# Designing a minibinder against an Alteromonas lipoprotein

The target was the ABC-type transport auxiliary lipoprotein component domain-containing protein of Alteromonas sediminis.

Target sequence: MRVYRLSIAIFLVALLNGCSSQSVSLQYYLLHTPNDSVSVSLPPDAQPLLIRLTNLSVSDYLMQRGLAVQTAENALHISTQHIWAEPFEAGFKKKLTHALGPDYKLIYTNTKKDDEYMLDLSLLHLVATYQGDAVLDARYTLSSPTGSTVNKAFQVKLDLDSDGYGHAVSVYRQAIVLLADDIKTQLSAMQ

Starting binder, 91 residues: SIEKLKELLIKLIIKVAKAENEEEEKEVEKEVKKIIKTIKRLIDEQDNLPQVIHYIRIFIEAIKLQYPPDNPYIKEARKLLYKAIFLEDAQ

Folding the sequences together gives this model.
């Protein structure tokens, strides 16, 4: 270990004399990635339980093209260099549907059926904070076909263990999985 | 100044590489505290944030040689790094 410390120390000192390169190119980010599309499917004779997404409300700062970050307790910056590759709401729906799968699938088009589960979801916050955490804050209402309802708040705070907007987005993806797990828990309890 | 931060980092890196006992490790901790204070001041001044960001990254790698990932100094340094990156993007 000491030999590696000396080697690492020499390398770190060399880095101090170099200038950091600044990028001005646009960077694009996805919540739902091509790798998500190759996820495990249900057996051929199984069908997912369908959940109708009756409402999705997201905070206005999430509807911006640039990624928002919290720079102080009550301040956000909307980036001009770090951009959502698709509208946030579309990416969020796809990622949430993927995270609920394969047992469950969100639907949000066409004919309503009386014997469907329904989800009403408000995403209040999904943001990297000035304190080095990513926060997801949501409220949702699940309705069963039999008329049972659950209204629940879900909050999670996850550490940002690395730097950069790419890492922040990877942590947002984790937070959405945790939200999906919470929803699945409530769905299981309603069945 | 940014030049002072570079000088402190060189001193820290050397001390971390050579530390063999508890007294030398306490000297490392003293330098870590100085560097954190200097980084906070430079972020508040918002002068040359790209270079400050570069030095914070090097600082984190240097103190990883002595501290585990969950150490309070590493966590504090990461908070400072994110603050600097976000402020730099805001300019």
């Amino acid at each position: 270990m000491r030999v590696y410390r000396l080697s690492i120390a020499i390398f770190l000192v060399a880095l101090l004399n170099g200038c950091s390169s600044q990028s001005v190119s646009l960077q694009y980010y996805l919540l739902h990635t091509p790798n998500d599309s190759v996820s495990v499917s249900l057996p051929p004779d199984a069908q997912p339980l369908l959940i109708r997404l009756t409402n999705l409300s997201v905070s206005d700062y999430l509807m911006q093209r640039g990624l928002a970050v919290q720079t102080a307790e009550n301040a956000l910056h909307i980036s001009t260099q770090h951009i959502w590759a698709e509208p946030f709401e579309a990416g969020f729906k796809k990622k949430l549907t993927h995270a609920l799968g394969p047992d469950y699938k969100l639907i949000y088009t066409n004919t309503k059926k009386d014997d469907e589960y329904m989800l009403d979801l408000s995403l209040l916050h999904l943001v990297a904070t000035y304190q080095g955490d990513a926060v997801l804050d949501a409220r949702y209402t699940l309705s069963s076909p039999t008329g049972s309802t659950v209204n629940k708040a879900f909050q999670v705070k996850l550490d940002l263990d690395s730097d950069g907007y790419g890492h922040a987005v990877s942590v947002y993806r984790q937070a959405i999985v945790l939200l999906a797990d919470d929803i699945k828990t409530q769905l299981s309890a309603m069945q | 100044s940014i030049e002072k931060l570079k000088e402190l980092l060189i001193k820290l890196i050397i001390k971390v590489a050579k530390a063999e006992n508890e007294e030398e490790e306490k000297e490392v901790e003293k330098e870590v505290k100085k560097i954190i204070k200097t980084i906070k001041r430079l972020i508040d001044e918002q002068d040359n944030l790209p270079q400050v960001i570069h030095y914070i990254r090097i600082f984190i790698e240097a103190i990883k040689l002595q501290y585990p990932p969950d150490n309070p100094y590493i966590k504090e340094a990461r908070k400072l790094l994110y603050k600097a990156i976000f402020l730099e993007d805001a300019q």

The site had two parts. Binder helices 1 and 3 lay against the target's greasy N-terminal helix, from Arg5 to Asn17. Binder helix 4 crossed strands bearing target Val69, His77 and Ala128 and ran beside the target's Asp159–Tyr165 segment.

All structures and outcomes here were computed, so experiments might show different effects. Each round changed the working design, meaning the best binder so far.

## Helix 4 and the edges of the site

In round 1, the Q66E+F86H variant was predicted to engage the target less strongly than the starting design. No reliable complex emerged, leaving only the old contacts to reason from. Binder Gln66 had just grazed target Arg5, whereas Phe86 had nestled against target Val69, Ala128 and Tyr165. The more polar histidine may have suited that hydrophobic patch poorly.

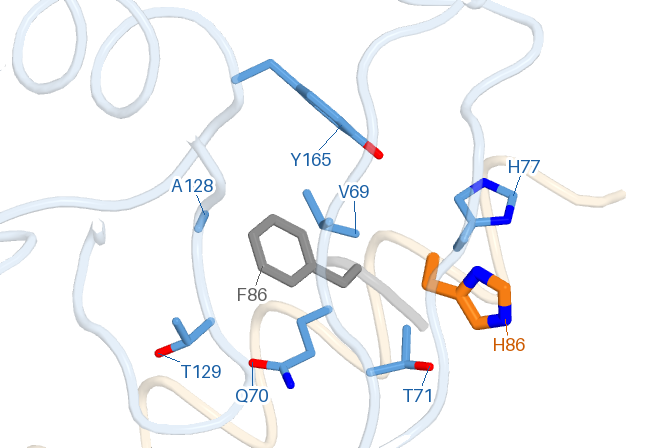
F86H near target Val69, Ala128 and Tyr165, with the old side chain gray, the new one orange and target residues blue. These views use one predicted model apiece and draw its polar contacts as dashes; the text goes by what most predictions agree on, which may be fewer bonds.

Round 2's K79Y+F86N variant was expected to bind less tightly than the working design. Its placement was also uncertain. Binder Lys79 had rested on target Gln131, but the common thread with round 1 was a polar replacement for Phe86. That suggested a need for nonpolar bulk, although neither round changed Phe86 alone.

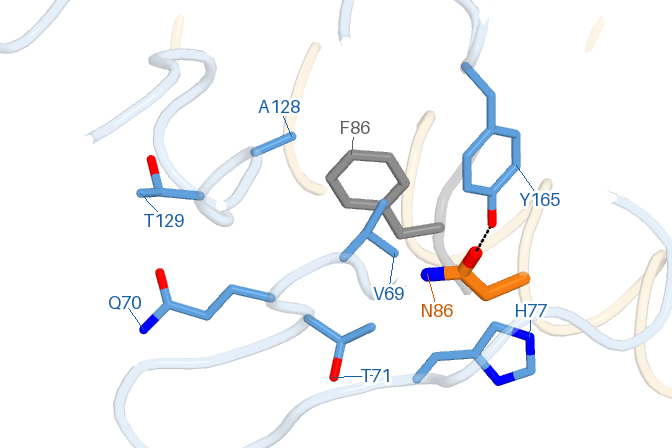
F86N beside target Val69, Ala128 and Tyr165.

In round 3, the predicted affinity of K6R+A19G came out about even with the working design. Binder Lys6 had leaned on target Leu16 and hydrogen-bonded to Asn17, while arginine only brushed them. Glycine, like alanine, scarcely reached target Arg5. The lysine's hydrogen bond thus seemed dispensable, and neither change was kept.

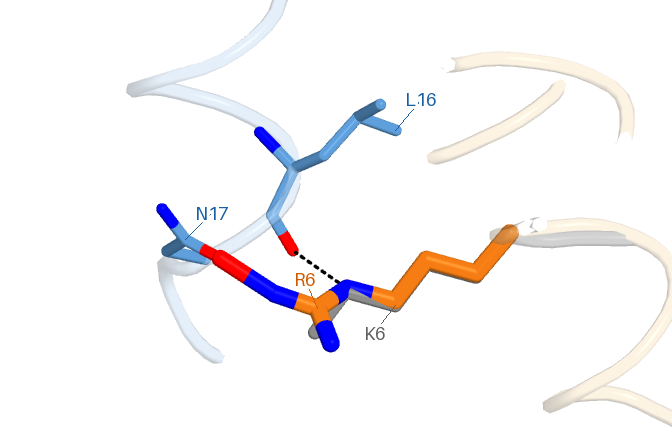
K6R beside target Leu16 and Asn17.

Round 4's A17K+P50Q+D89E+A90L variant engaged the target less strongly in the model, with no dependable pose. Binder Asp89 had hydrogen-bonded to target His77, Ser79 and Tyr165, and Ala90 had sat against His77. Longer side chains could have disturbed that arrangement. However, Lys17 also put positive charge near target Arg5, and Pro50, which had touched target Gln22, was gone.

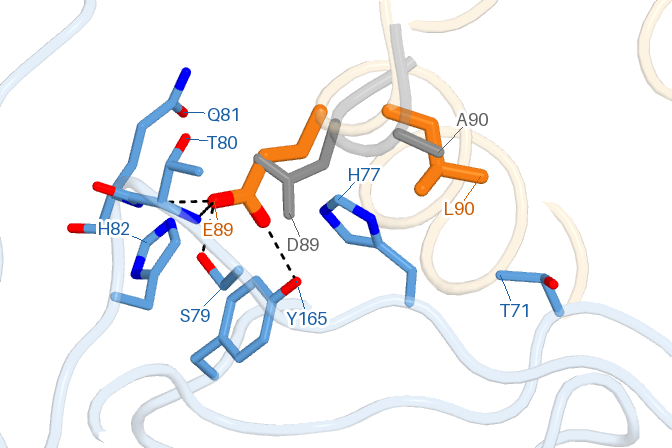
D89E+A90L near target His77, Ser79 and Tyr165.

In round 5, Y82V+D89V was expected to bind less tightly. The model could not place it convincingly. Binder Tyr82 had lain along target Leu160, Ser162 and Asp163, hydrogen-bonding to the loop's backbone. Valine offers neither that reach nor the polar groups of tyrosine and aspartate, so either change could have been responsible.

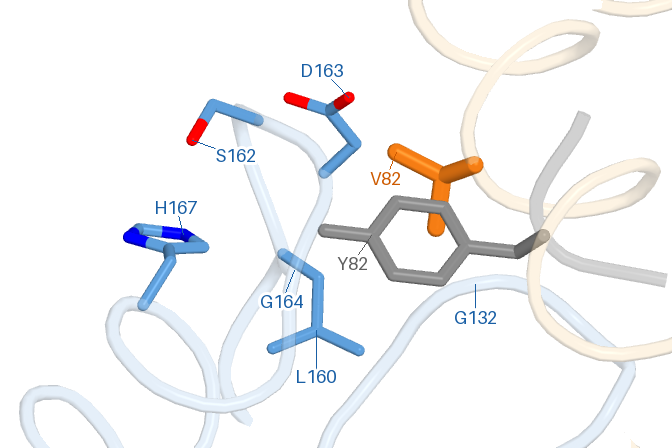
Y82V beside target Leu160, Ser162 and Asp163.

## The N-terminal helix and the Asp161 loop

In round 6, the predicted affinity of I13T+R78Y came out far ahead, and this became the working design. Binder Thr13 covered target Ala9, Leu12 and Val13, as isoleucine had. Tyr78 gave up arginine's hydrogen bond to the target Asp161 backbone but lay against both Asp161 and Ser162.

Elsewhere, binder Lys75 gained a salt bridge to target Asp159 and Ile85 reached Tyr165, while Tyr82 lost its hold on Asp163. Helix 4 may have settled more favorably along the loop, though this round could not separate the two changes.

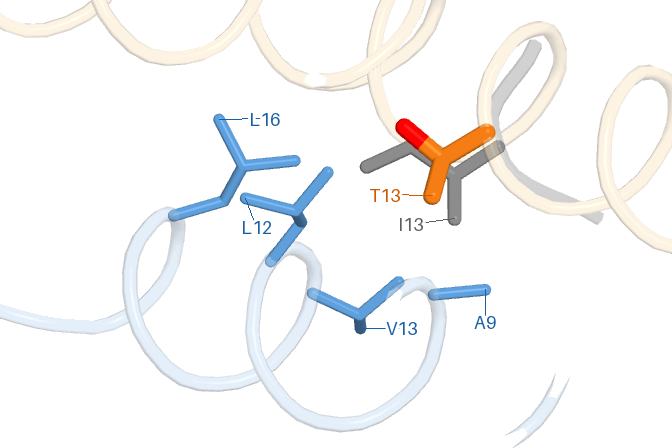
I13T facing target Ala9, Leu12, Val13 and Leu16.

Round 7's A17L+A90Y variant was predicted to engage the target far less strongly than the new working design. No trustworthy pose was found. Binder Ala17 had skimmed target Arg5, Leu6 and Ala9, and Ala90 had adjoined target His77. Crowding at one or both places was a plausible cause.

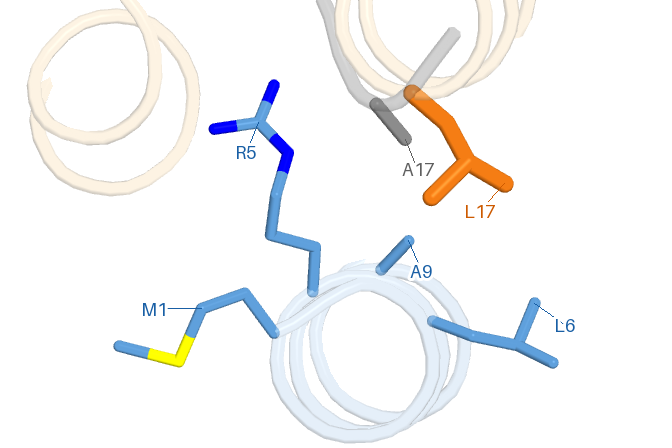
A17L near target Arg5, Leu6 and Ala9.

In round 8, I10K+T13I+P50E+Y78R was expected to bind far less tightly. It undid both changes from round 6. Binder Arg78 recovered its backbone hydrogen bond to target Asp161 but left Ser162, and the Lys75 salt bridge to target Asp159 vanished. Ile13 added contact with target Leu16, Lys10 drew away from it, and Glu50 remained peripheral. The loop contacts pointed toward position 78, without proving it.

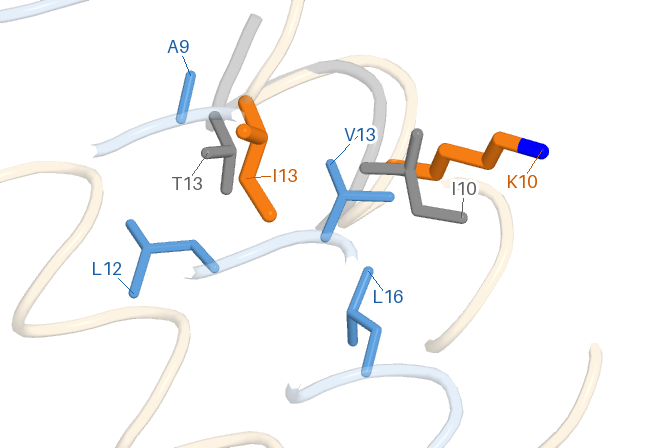
T13I+I10K facing target Ala9, Leu12, Val13 and Leu16.

In round 9, the predicted affinity of L9V+I10K came out roughly even, and the pair was set aside. Both binder positions still met target Leu16, and Lys10 also reached Val13. Lysine's hydrocarbon stem can cover a greasy surface while its charge stays in water. I10K alone therefore seemed an unlikely explanation for round 8.

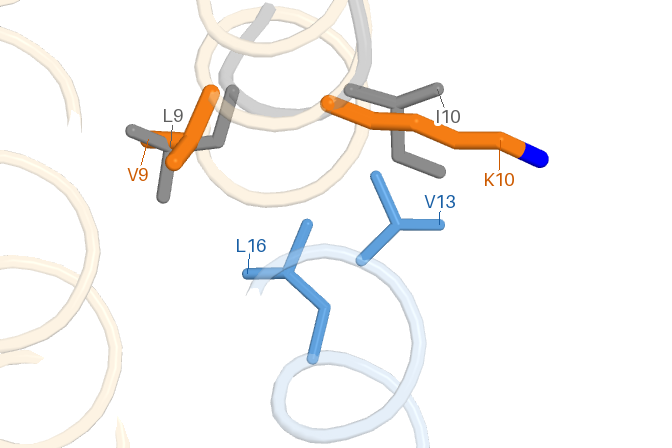
I10K+L9V beside target Val13 and Leu16.

## The Tyr130 loop and the hydrophobic contacts

Round 10's K83Q+L87A variant engaged the target more strongly in the model, and both changes were carried forward. Binder Lys83 had hardly touched target Tyr130, but glutamine hydrogen-bonded to its backbone. Binder Lys79 also gained a hydrogen bond to target Gln131. Ala87 lost leucine's contact with target Thr71, so better polar pairing may have outweighed the lost packing.

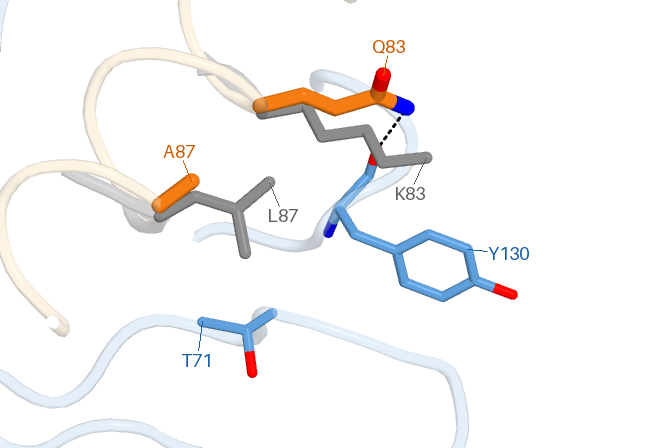
K83Q+L87A near target Thr71 and Tyr130.

In round 11, I10L+Q51M+I58Q+Y82R was expected to bind far less tightly. Its pose was unresolved. Binder Ile58 had met target Leu12, Leu15 and Leu16, poor partners for a polar glutamine. Tyr82, by then hydrogen-bonded to the backbone of target Ser162 and Gly164, was replaced by a flexible, charged chain. These looked costlier than the conservative I10L or the peripheral Q51M.

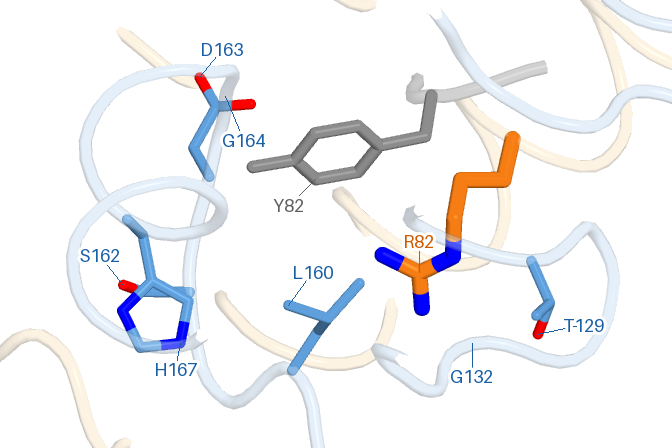
Y82R beside target Leu160, Ser162 and Gly164.

In round 12, the predicted affinity of I53L+I58V+Y78I+E88H came out about even, so the working design stood. Binder Val58 kept target Leu12 and Leu16 but lost Leu15, which binder His54 now packed against. Ile78 retained only target Asp161, and neither Leu53 nor His88 made lasting contact. Position 78 apparently did not require a ring, so removing arginine may have mattered more than adding tyrosine.

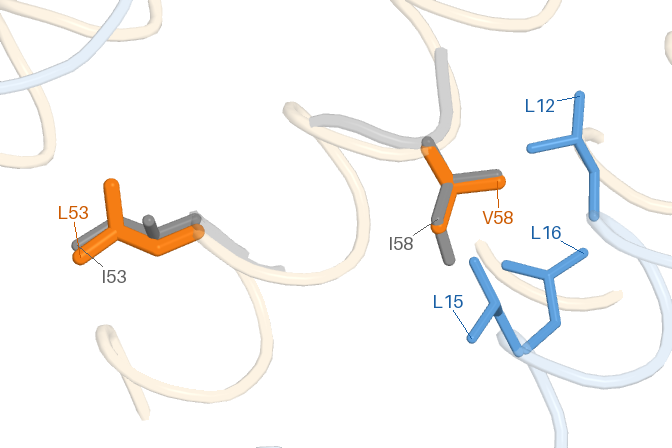
I58V+I53L near target Leu12, Leu15 and Leu16.

Round 13's I10F+K79R+D89E+A90H variant was predicted to engage the target far less strongly. No credible complex formed. Binder Ile10 had touched target Leu16, and Lys79 had hydrogen-bonded to Gln131, so either change could have contributed. As in round 4, though, positions 89 and 90 both grew, again suggesting limited room at target His77.

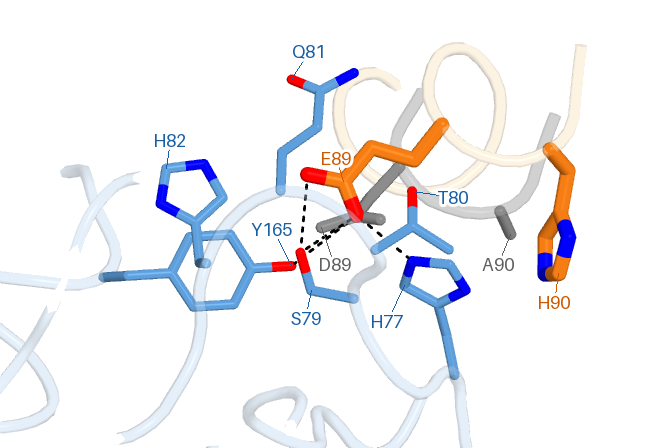
D89E+A90H near target His77, Ser79 and Tyr165.

Round 14 revisited L9V+I10K, now with Gln83 and Ala87 present, and the variant was expected to bind about as well as the working design. Binder Val9 again met target Leu16, and Lys10 spanned Val13 and Leu16. This edge seemed tolerant, but the pair was not adopted.

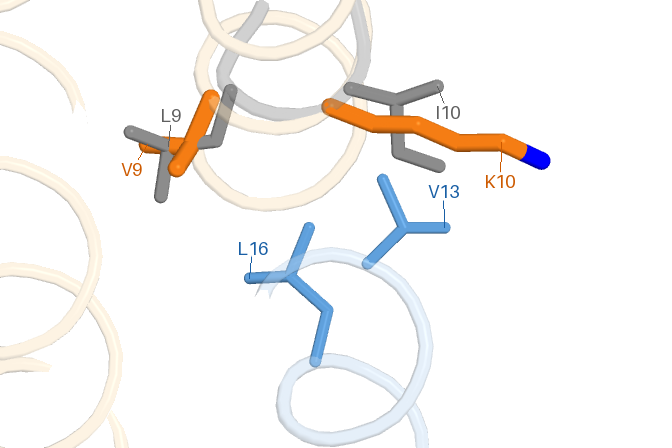
I10K+L9V against target Val13 and Leu16.

## Around Tyr165 and the N-terminal helix

In round 15, the predicted affinity of K18E+Q66L+I85M+E88H came out ahead, and all four changes were kept. Binder Met85, longer and more flexible than isoleucine, reached target Gly164 as well as Tyr165. Leu66 only grazed target Arg5, but binder Ala19 gained a backbone hydrogen bond to that residue and Leu65 packed against it. Glu18 and His88 had no stable target partners. Methionine offered the most direct explanation, though it was not tested alone.

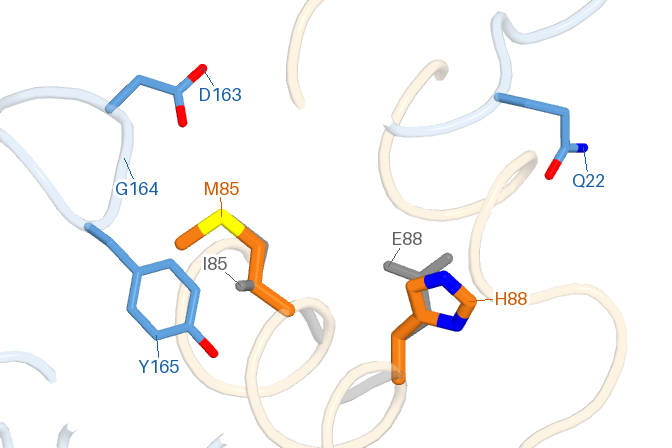
I85M+E88H near target Gln22, Gly164 and Tyr165.

Round 16's I10K+T13I+I58V+H88Q variant engaged the target about as strongly in the model, and was not kept. Binder Ile13 added target Leu16, Lys10 stayed on it, Val58 lost Leu15, and Gln88 brushed Gln22. Restoring isoleucine brought no evident penalty in this combination, further suggesting that round 6 owed its gain to position 78.

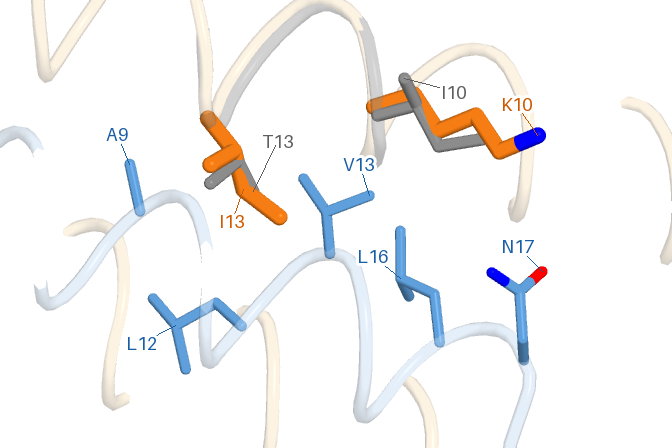
T13I+I10K beside target Ala9, Leu12, Val13 and Leu16.

## What this target wants

The best design came from round 15 and carried I13T+K18E+Q66L+R78Y+K83Q+I85M+L87A+E88H. It had a confidently modelled interface and was predicted to bind far better than the start.

Final binder: SIEKLKELLIKLTIKVAEAENEEEEKEVEKEVKKIIKTIKRLIDEQDNLPQVIHYIRIFIEAIKLLYPPDNPYIKEAYKLLYQAMFAHDAQ

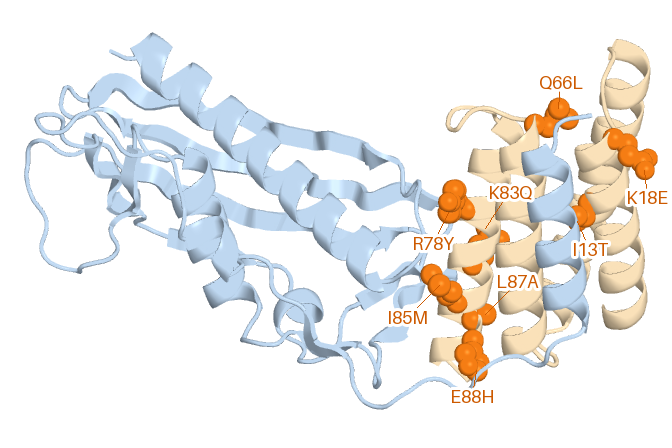
The final complex, with the target pale blue, the binder pale orange and side chains differing from the start as orange spheres.

Since changes came in groups, preferences at single positions remained inferences. On binder helix 4, the predictions favored Phe86 against target Val69, Ala128 and Tyr165, and Tyr82 along the Leu160–Gly164 loop. They also favored the short, hydrogen-bonding Asp89 and small Ala90 at target His77. The better designs had an uncharged tyrosine or isoleucine at 78, Gln83 for the target Tyr130 backbone and Met85 over Gly164 and Tyr165, with Lys75 paired to target Asp159.

Against the target's N-terminal helix, the predictions favored isoleucine or valine at binder position 58 and a small residue at 17, while positions 6, 9, 10 and 13 allowed some variation. They argued against arginine at 78, polar residues at 58 or 86, replacing Tyr82 or Asp89, and added bulk at 17 or 90.